# Editing a minibinder against a molybdopterin synthase sulfur carrier subunit

The surface this binder covered had a greasy patch of valine, leucine and methionine, flanked by charged side chains and a short helix bearing isoleucine and phenylalanine. It belonged to the molybdopterin synthase sulfur carrier subunit from an unclassified Bacillota bacterium. All structures and binding outcomes here were computed, not measured in a laboratory.

Target sequence: MVKVKVKVVANICDLVAGGADQEISMPADSTLADLLQKLIADSGEKFRHRIFSEDSQESDVVRKDIRLLINGRDYIFVEGLDSLLEDGDRVSIMPLMGGG

Starting binder, 63 residues: QRSKFSYEELLEYAFITSRGFLFILESLRESGNEEEYEDLAEDFEEFLEQSKEELKKKRKEEQ

Folding the sequences together gives this model.
Amino acid sequence: MVKVKVKVVANICDLVAGGADQEISMPADSTLADLLQKLIADSGEKFRHRIFSEDSQESDVVRKDIRLLINGRDYIFVEGLDSLLEDGDRVSIMPLMGGG
Amino acid sequence: QRSKFSYEELLEYAFITSRGFLFILESLRESGNEEEYEDLAEDFEEFLEQSKEELKKKRKEEQ
Repeated sequence: MVKVKVKVVANICDLVAGGADQEISMPADSTLADLLQKLIADSGEKFRHRIFSEDSQESDVVRKDIRLLINGRDYIFVEGLDSLLEDGDRVSIMPLMGGG
Repeated sequence: QRSKFSYEELLEYAFITSRGFLFILESLRESGNEEEYEDLAEDFEEFLEQSKEELKKKRKEEQ
């Protein structure tokens, strides 16, 4: 088992069970995708739809206004949703908030 | 992974993401959420270093 610190930033935390700052135990060799699926299972479809696009042409497409970070590093420069999680990893889920 | 960025696309991605970080950091500072501010600031610093590394790689590829 590996322990992952999950930080859900800004108003996304209103959609996640367990709150904005939680520690989750995951099986060894779990990926970022596995963590997101666990959070969706715990939190429900509103959270799923906030993170993933509803466009059914491609499965598991993260919305363009979402950033996923592993220890501050953007997942798209690691291994994407297939990025492996390690014990003590910090995963942040952050919306892009534009402001005029 | 899902997309391969050109230099210009990577620069825009990093800029947009950085503005997102700054907006939230300012909100946390104004609300007095010091621990959350410090955590996110650490993430932002790492993101900036990663972005700098990726931009350098892309620039060399265009030489």

The binder laid two helices across this surface. The first met the target's Val9, Leu69, Met94 and Met97 with hydrophobic side chains, while the second offered acidic ones to the target's Lys7, Arg73 and Arg90. Each trial edited the best design so far, the baseline, and was compared with it.

## Trial 1: F23A and F47L

The F23A/F47L variant was predicted to bind less tightly than the baseline. In the binder's first helix, Phe23 had rested on the target's Met97, a contact alanine lost. In the second, Leu47 kept phenylalanine's backbone hydrogen bond to the target's Gly72 and its contact with Asp74. Either smaller side chain could have been responsible, and neither was kept.

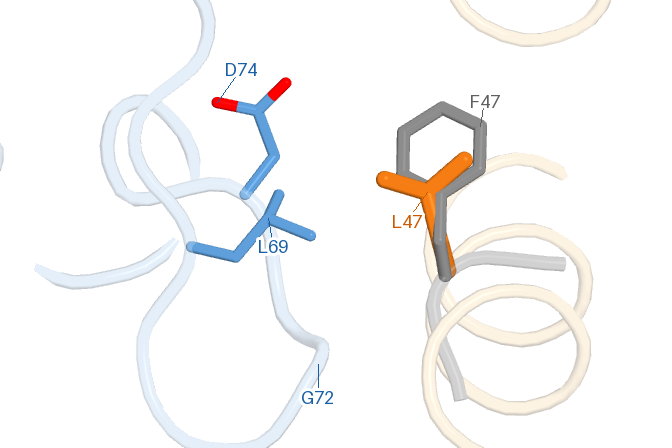
F47L near the target's Leu69, Gly72 and Asp74, with the old side chain gray, the new one orange and target residues blue. These views use one predicted model apiece and draw its polar contacts as dashes; a bond that most other predictions lack is treated as absent in the text.

## Trial 2: Q1S and E54D

Under Q1S and E54D, predicted affinity fell sharply. Serine lost the faint contacts of the binder's terminal Gln1. In the second helix, Asp54 still touched the target's Phe77 and added a salt bridge to Arg73, but the binder's Tyr13 lost its hydrogen bond to the target's Arg67. The interface seemed to have shifted, and both edits were dropped.

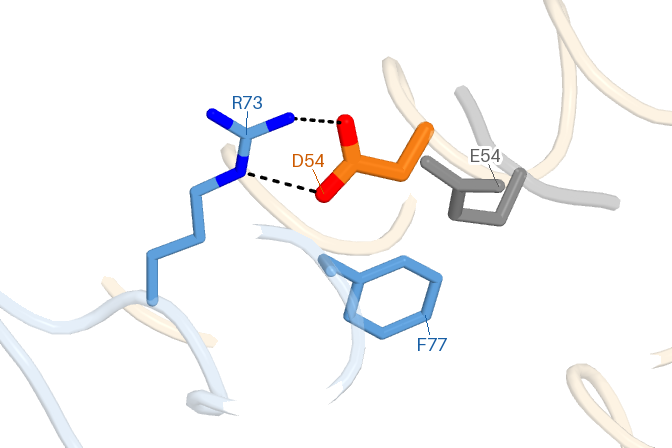
E54D beside the target's Arg73 and Phe77.

## Trial 3: E42W

The model suggested that E42W left affinity about where it was. Glu42, in the binder's second helix, had no consistent partner, and tryptophan only grazed the target's Arg90. A large ring probably had little to bury at this edge. The baseline stood.

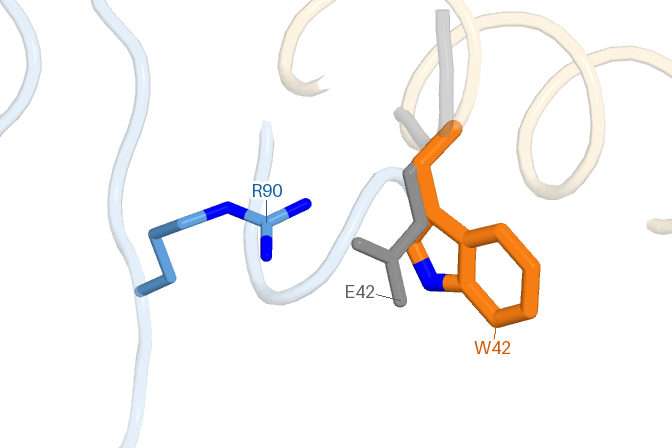
E42W near the target's Arg90.

## Trial 4: T17S and I24F

By prediction, the T17S/I24F variant might well bind about as tightly as the baseline. Both edits lay in the binder's first helix. Ser17 kept threonine's hydrogen bond to the target's Arg67 but lost the packing against it. Phe24 retained isoleucine's contacts with the target's Val9, Met94 and Met97 and also reached Ala10 and Pro95. A gain may have offset a loss, or neither mattered much. The pair was not adopted.

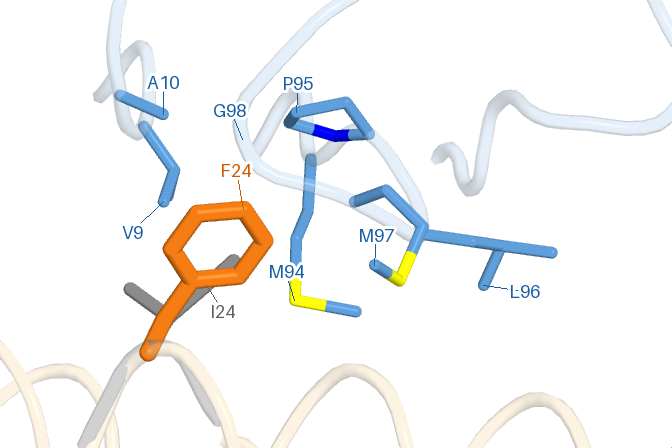
I24F among the target's Val9, Ala10 and Met94 through Gly98.

## Trial 5: T17Y and F47R

With T17Y and F47R, computed affinity dropped steeply. The variant could not be placed reliably on the target, so its contacts were unknown. Tyrosine may have crowded the spot where the binder's Thr17 met the target's Arg67, and arginine replaced the Phe47 ring with a positive charge facing an arginine-rich surface. Both were discarded.

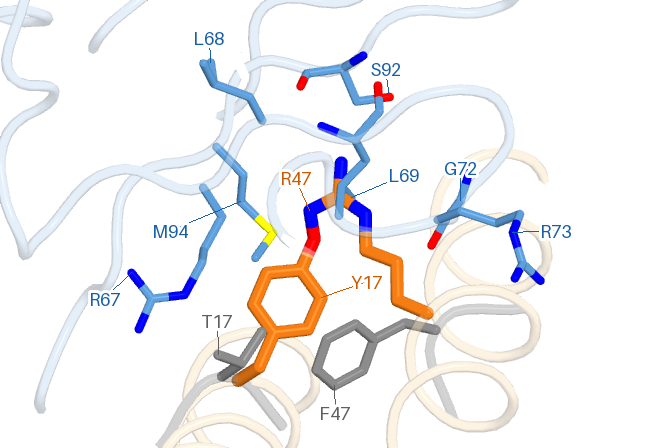
T17Y and F47R laid onto the earlier design's pose, near the target's Arg67, Leu69, Gly72 and Arg73.

## Trial 6: Q1H

The model put affinity after Q1H roughly level with the baseline. At the binder's tip, glutamine had brushed the target's Ile76, Glu79 and Gly80, and histidine brushed Gly80 and Leu81. Trading such glancing contacts apparently mattered little, and Gln1 stayed.

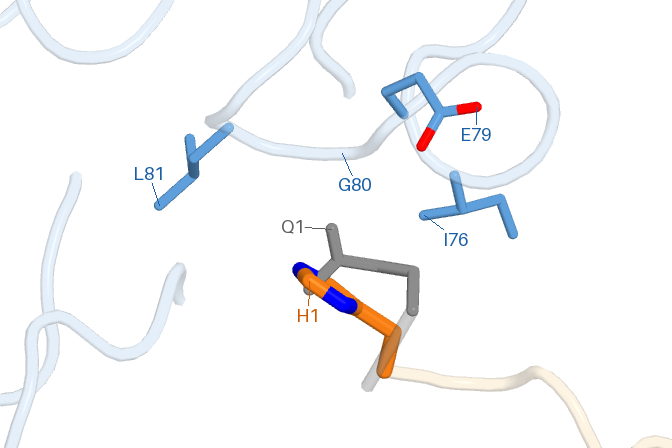
Q1H near the target's Ile76, Glu79, Gly80 and Leu81.

## Trial 7: F47Y and E53R

The F47Y/E53R variant was expected to bind more weakly than the baseline. The binder's Tyr47 preserved phenylalanine's contacts with the target's Gly72 and Asp74. Further along the second helix, Arg53 replaced a salt bridge to the target's Arg73 with neighboring positive charges. Repulsion was a plausible cause, though the tyrosine could also have contributed. Neither edit was retained.

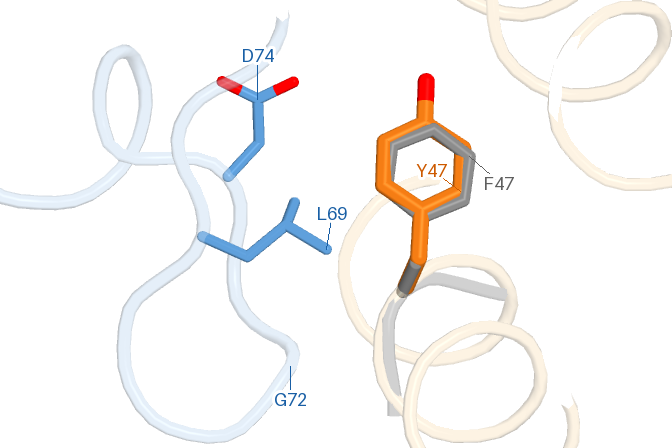
F47Y beside the target's Leu69, Gly72 and Asp74.

## Trial 8: R2F and F47S

Under R2F and F47S, modelled affinity moved far downward, and no trustworthy arrangement of the complex emerged. Arg2, in the binder's opening loop, had lacked a stable partner, whereas Phe47 had sat against the target's Gly72 and Asp74. Removing that ring seemed the likelier problem, but the edits were not separated. The baseline held.

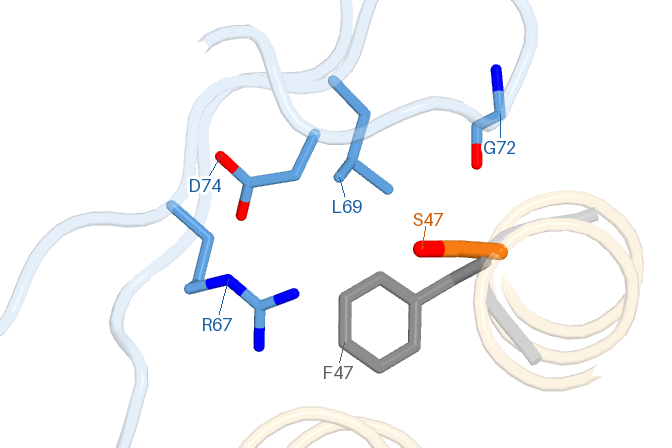
F47S near the target's Arg67, Leu69, Gly72 and Asp74.

## Trial 9: L28Y

The model suggested that L28Y left affinity higher than before. Leu28, in the binder's first helix, had made no lasting contact. Tyrosine reached the target's Val9 and hydrogen-bonded to the backbone of Ala10, while the binder's Leu40 also settled against Val9. A ring tipped with a hydroxyl probably suited this spot, where a greasy side chain adjoined an available backbone group. This variant became the baseline.

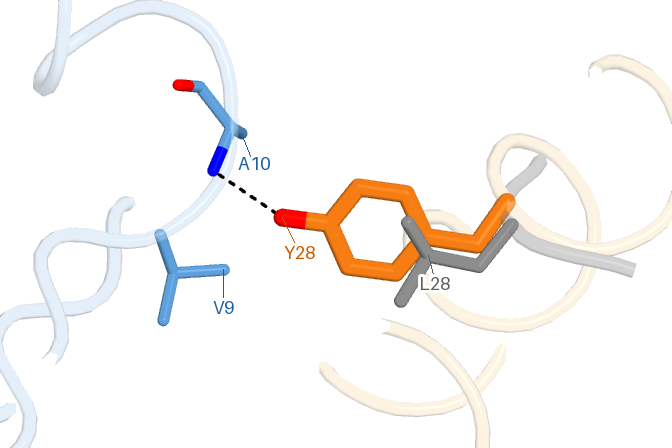
L28Y beside the target's Val9 and Ala10.

## Trial 10: S3P and I24Q

The S3P/I24Q variant was predicted to bind about as well as the new baseline. In the binder's opening loop, Pro3 touched the target's Ile76, where serine had had no regular contact. Gln24 kept isoleucine's contacts with the target's Val9 and Met94 but lost Ala10 and Pro95. Glutamine's methylene groups may have partly stood in for isoleucine, or proline may have compensated. Neither went forward.

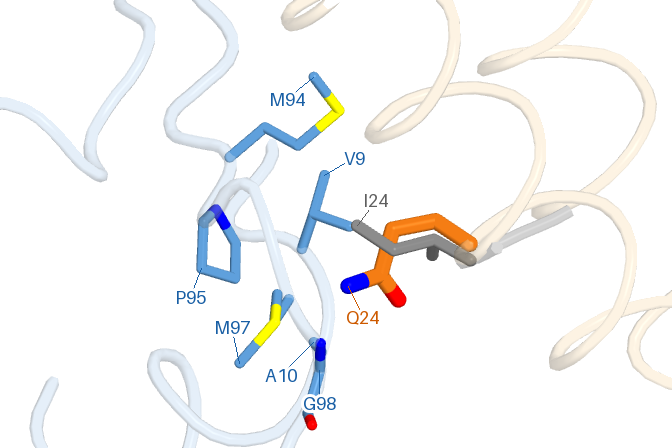
I24Q among the target's Val9, Ala10, Met94, Pro95, Met97 and Gly98.

## Trial 11: E46D

With E46D, predicted affinity declined sharply. Glu46, in the binder's second helix, had lain against the target's Gly72 and formed a salt bridge with Arg73. The shorter aspartate paired with the target's Arg90 instead, and the binder's Asp43 lost contact with Leu69 and Gly72. Negative charge evidently was not enough without the reach. Glu46 stayed.

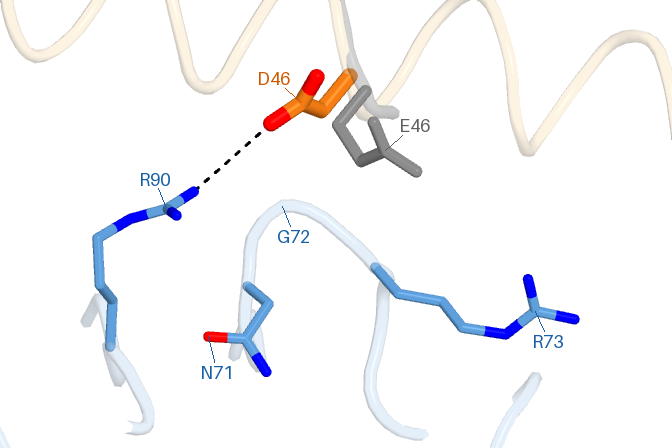
E46D among the target's Asn71, Gly72, Arg73 and Arg90.

## Trial 12: E42D

The model indicated that E42D left affinity essentially unchanged. The binder's Glu42 had only skimmed the target's Arg90, and aspartate made no consistent contact. Shortening an acid probably cost little where it held so little. The baseline remained.

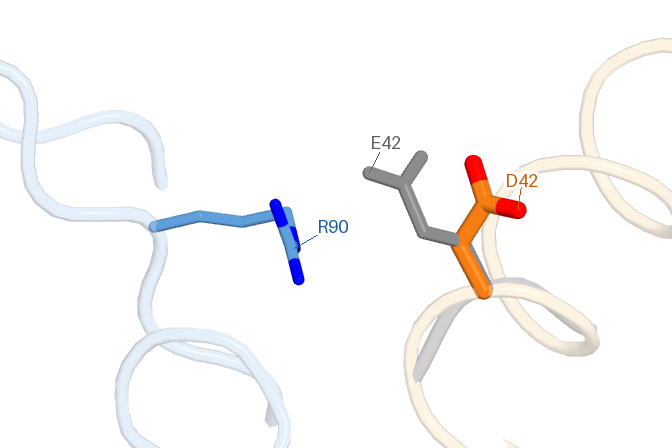
E42D near the target's Arg90.

## Trial 13: E46M

Taken alone, E46M was predicted to bind much less tightly than the baseline. Methionine kept the contact with the target's Gly72 but could not form the salt bridge to Arg73, and the binder's Asp43 again lost its packing. Together with E46D, this suggested that position 46 needed both length and negative charge. The edit was rejected.

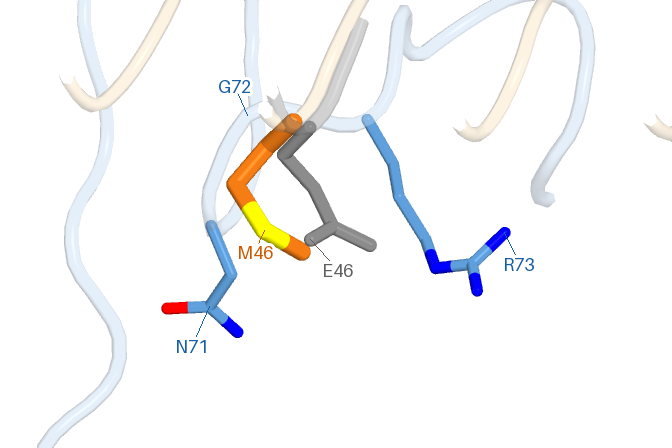
E46M beside the target's Asn71, Gly72 and Arg73.

## Trial 14: G20S and E36Q

Under G20S and E36Q, computed affinity moved upward. Gly20, in the binder's first helix, had hardly reached the target's Leu96. Serine nestled against it and hydrogen-bonded to the backbone of Met97, while the binder's Ile16 and Phe23 gained contacts with Leu96 and Gly98, respectively. Position 36, in the second helix, had no stable target contact before or after. The contacts pointed toward serine, but neither edit was tested alone. Both entered the baseline.

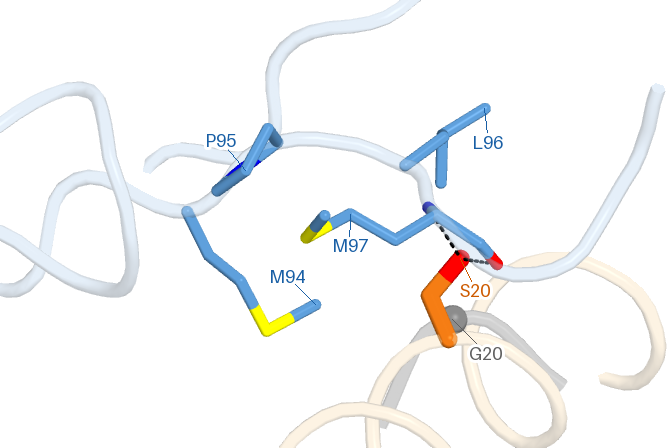
G20S beside the target's Met94, Pro95, Leu96 and Met97.

## Trial 15: Y13R and I16A

The model suggested that Y13R and I16A left affinity far lower. Tyr13, in the binder's first helix, had hydrogen-bonded to the target's Arg67 and Asp74. Arginine made a salt bridge with Asp74 but brought positive charge close to Arg67. Ala16 still touched the target's Leu96, with less bulk than isoleucine. Neutral tyrosine may have better suited those oppositely charged neighbors, though alanine's share was unknown. Both edits were dropped.

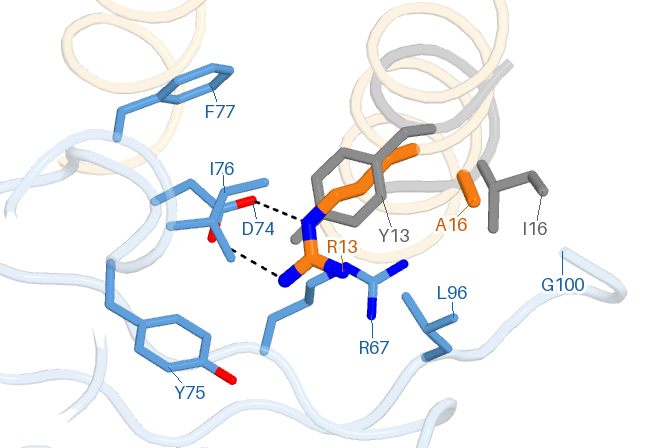
Y13R and I16A near the target's Arg67, Asp74, Ile76, Phe77 and Leu96.

## Trial 16: I24T

On its own, I24T was expected to bind far more weakly than the baseline. The binder's Ile24 had sat among the target's Val9, Ala10, Met94 and Met97, whereas threonine only brushed Val9 and Met97. Since variants with phenylalanine or glutamine here had held level, lost reach seemed a better explanation than polarity alone. Ile24 stayed.

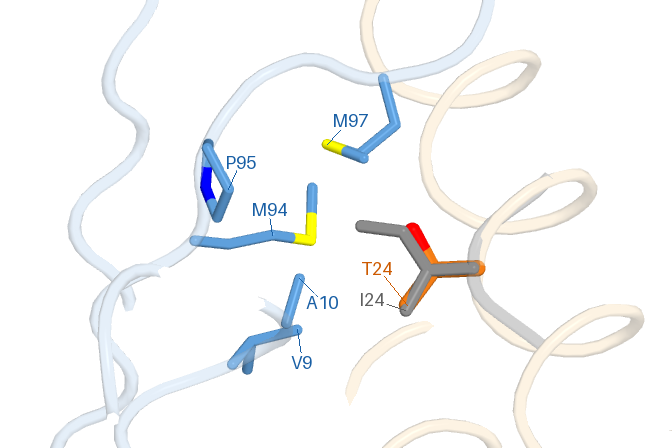
I24T among the target's Val9, Ala10, Met94, Pro95 and Met97.

## Trial 17: R2A and E54D

With R2A and E54D, modelled affinity went down. The binder's Arg2 had just grazed the target's Ile76, while alanine formed a backbone hydrogen bond with it and touched Phe77. Asp54 again bridged to the target's Arg73. However, the binder's Tyr13 lost its hydrogen bond to Arg67, and Tyr28 left Val9. Those losses may have outweighed the gains, and the baseline was kept.

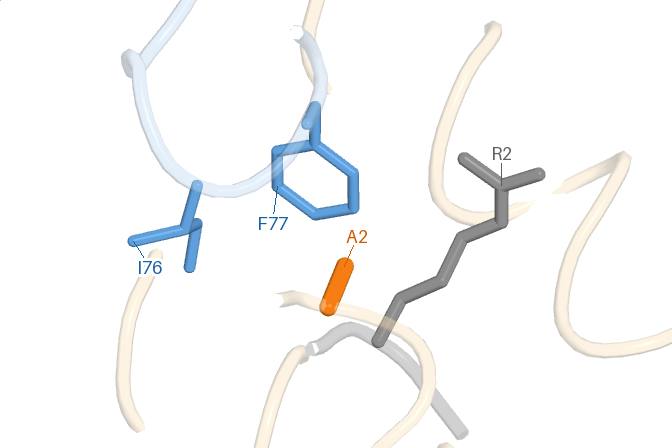
R2A beside the target's Ile76 and Phe77.

## Trial 18: F47Y and E54D

The model put affinity after F47Y and E54D far below the baseline. The binder's Tyr47 touched the target's Leu69 but lost the Gly72 backbone hydrogen bond and the Asp74 contact. Asp54 once more paired with the target's Arg73, while the binder's Tyr28 came away from Val9. The binder may have sat differently, though neither edit could be singled out. Both were discarded.

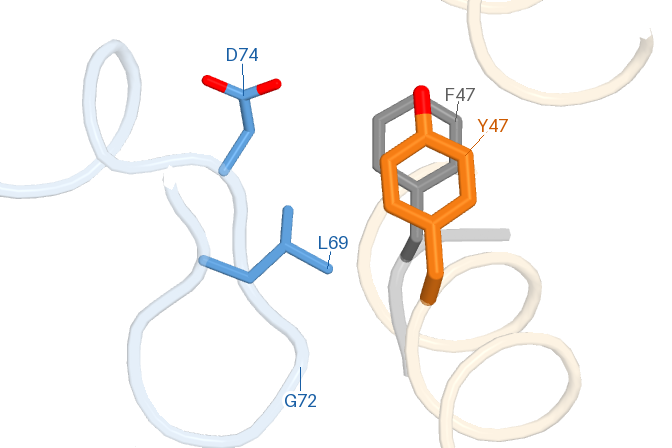
F47Y near the target's Leu69, Gly72 and Asp74.

## What this target wants from a binder

The best design came from trial 14 and carried G20S, L28Y and E36Q. It had a confidently modelled interface and was predicted to bind more tightly than the start.

Final binder: QRSKFSYEELLEYAFITSRSFLFILESYRESGNEEQYEDLAEDFEEFLEQSKEELKKKRKEEQ

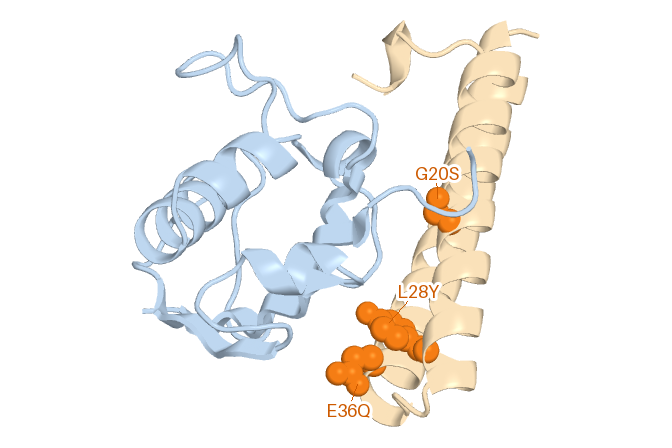
The final complex, with the target pale blue, the binder pale orange and side chains that differ from the start as orange spheres.

On the binder's first helix, the predictions favored a side chain at 24 long enough to reach the target's Val9 and Met94, with Phe21 and Phe23 covering neighboring greasy surface. They also favored hydroxyls that met the target's backbone: Tyr28 at Ala10 and, less certainly, Ser20 at Met97. The binder's Tyr13 and Thr17 supplied neutral hydrogen-bonding partners for the target's Arg67.

On the second helix, the clearest preference was glutamate at 46, reaching the target's Arg73. The binder's Asp39, Asp43 and Glu53 complemented the target's Lys7, Arg90 and Arg73, respectively. Every variant that replaced Phe47 or shortened Glu54 fared worse, although each also carried another edit. Binder positions 1 and 42 tolerated the single changes tried.

The predictions argued against short side chains at 24, against shortening or neutralizing Glu46 and, more tentatively, against positive charge beside the target's arginines. A new salt bridge was no guarantee of better predicted binding when established contacts slipped elsewhere.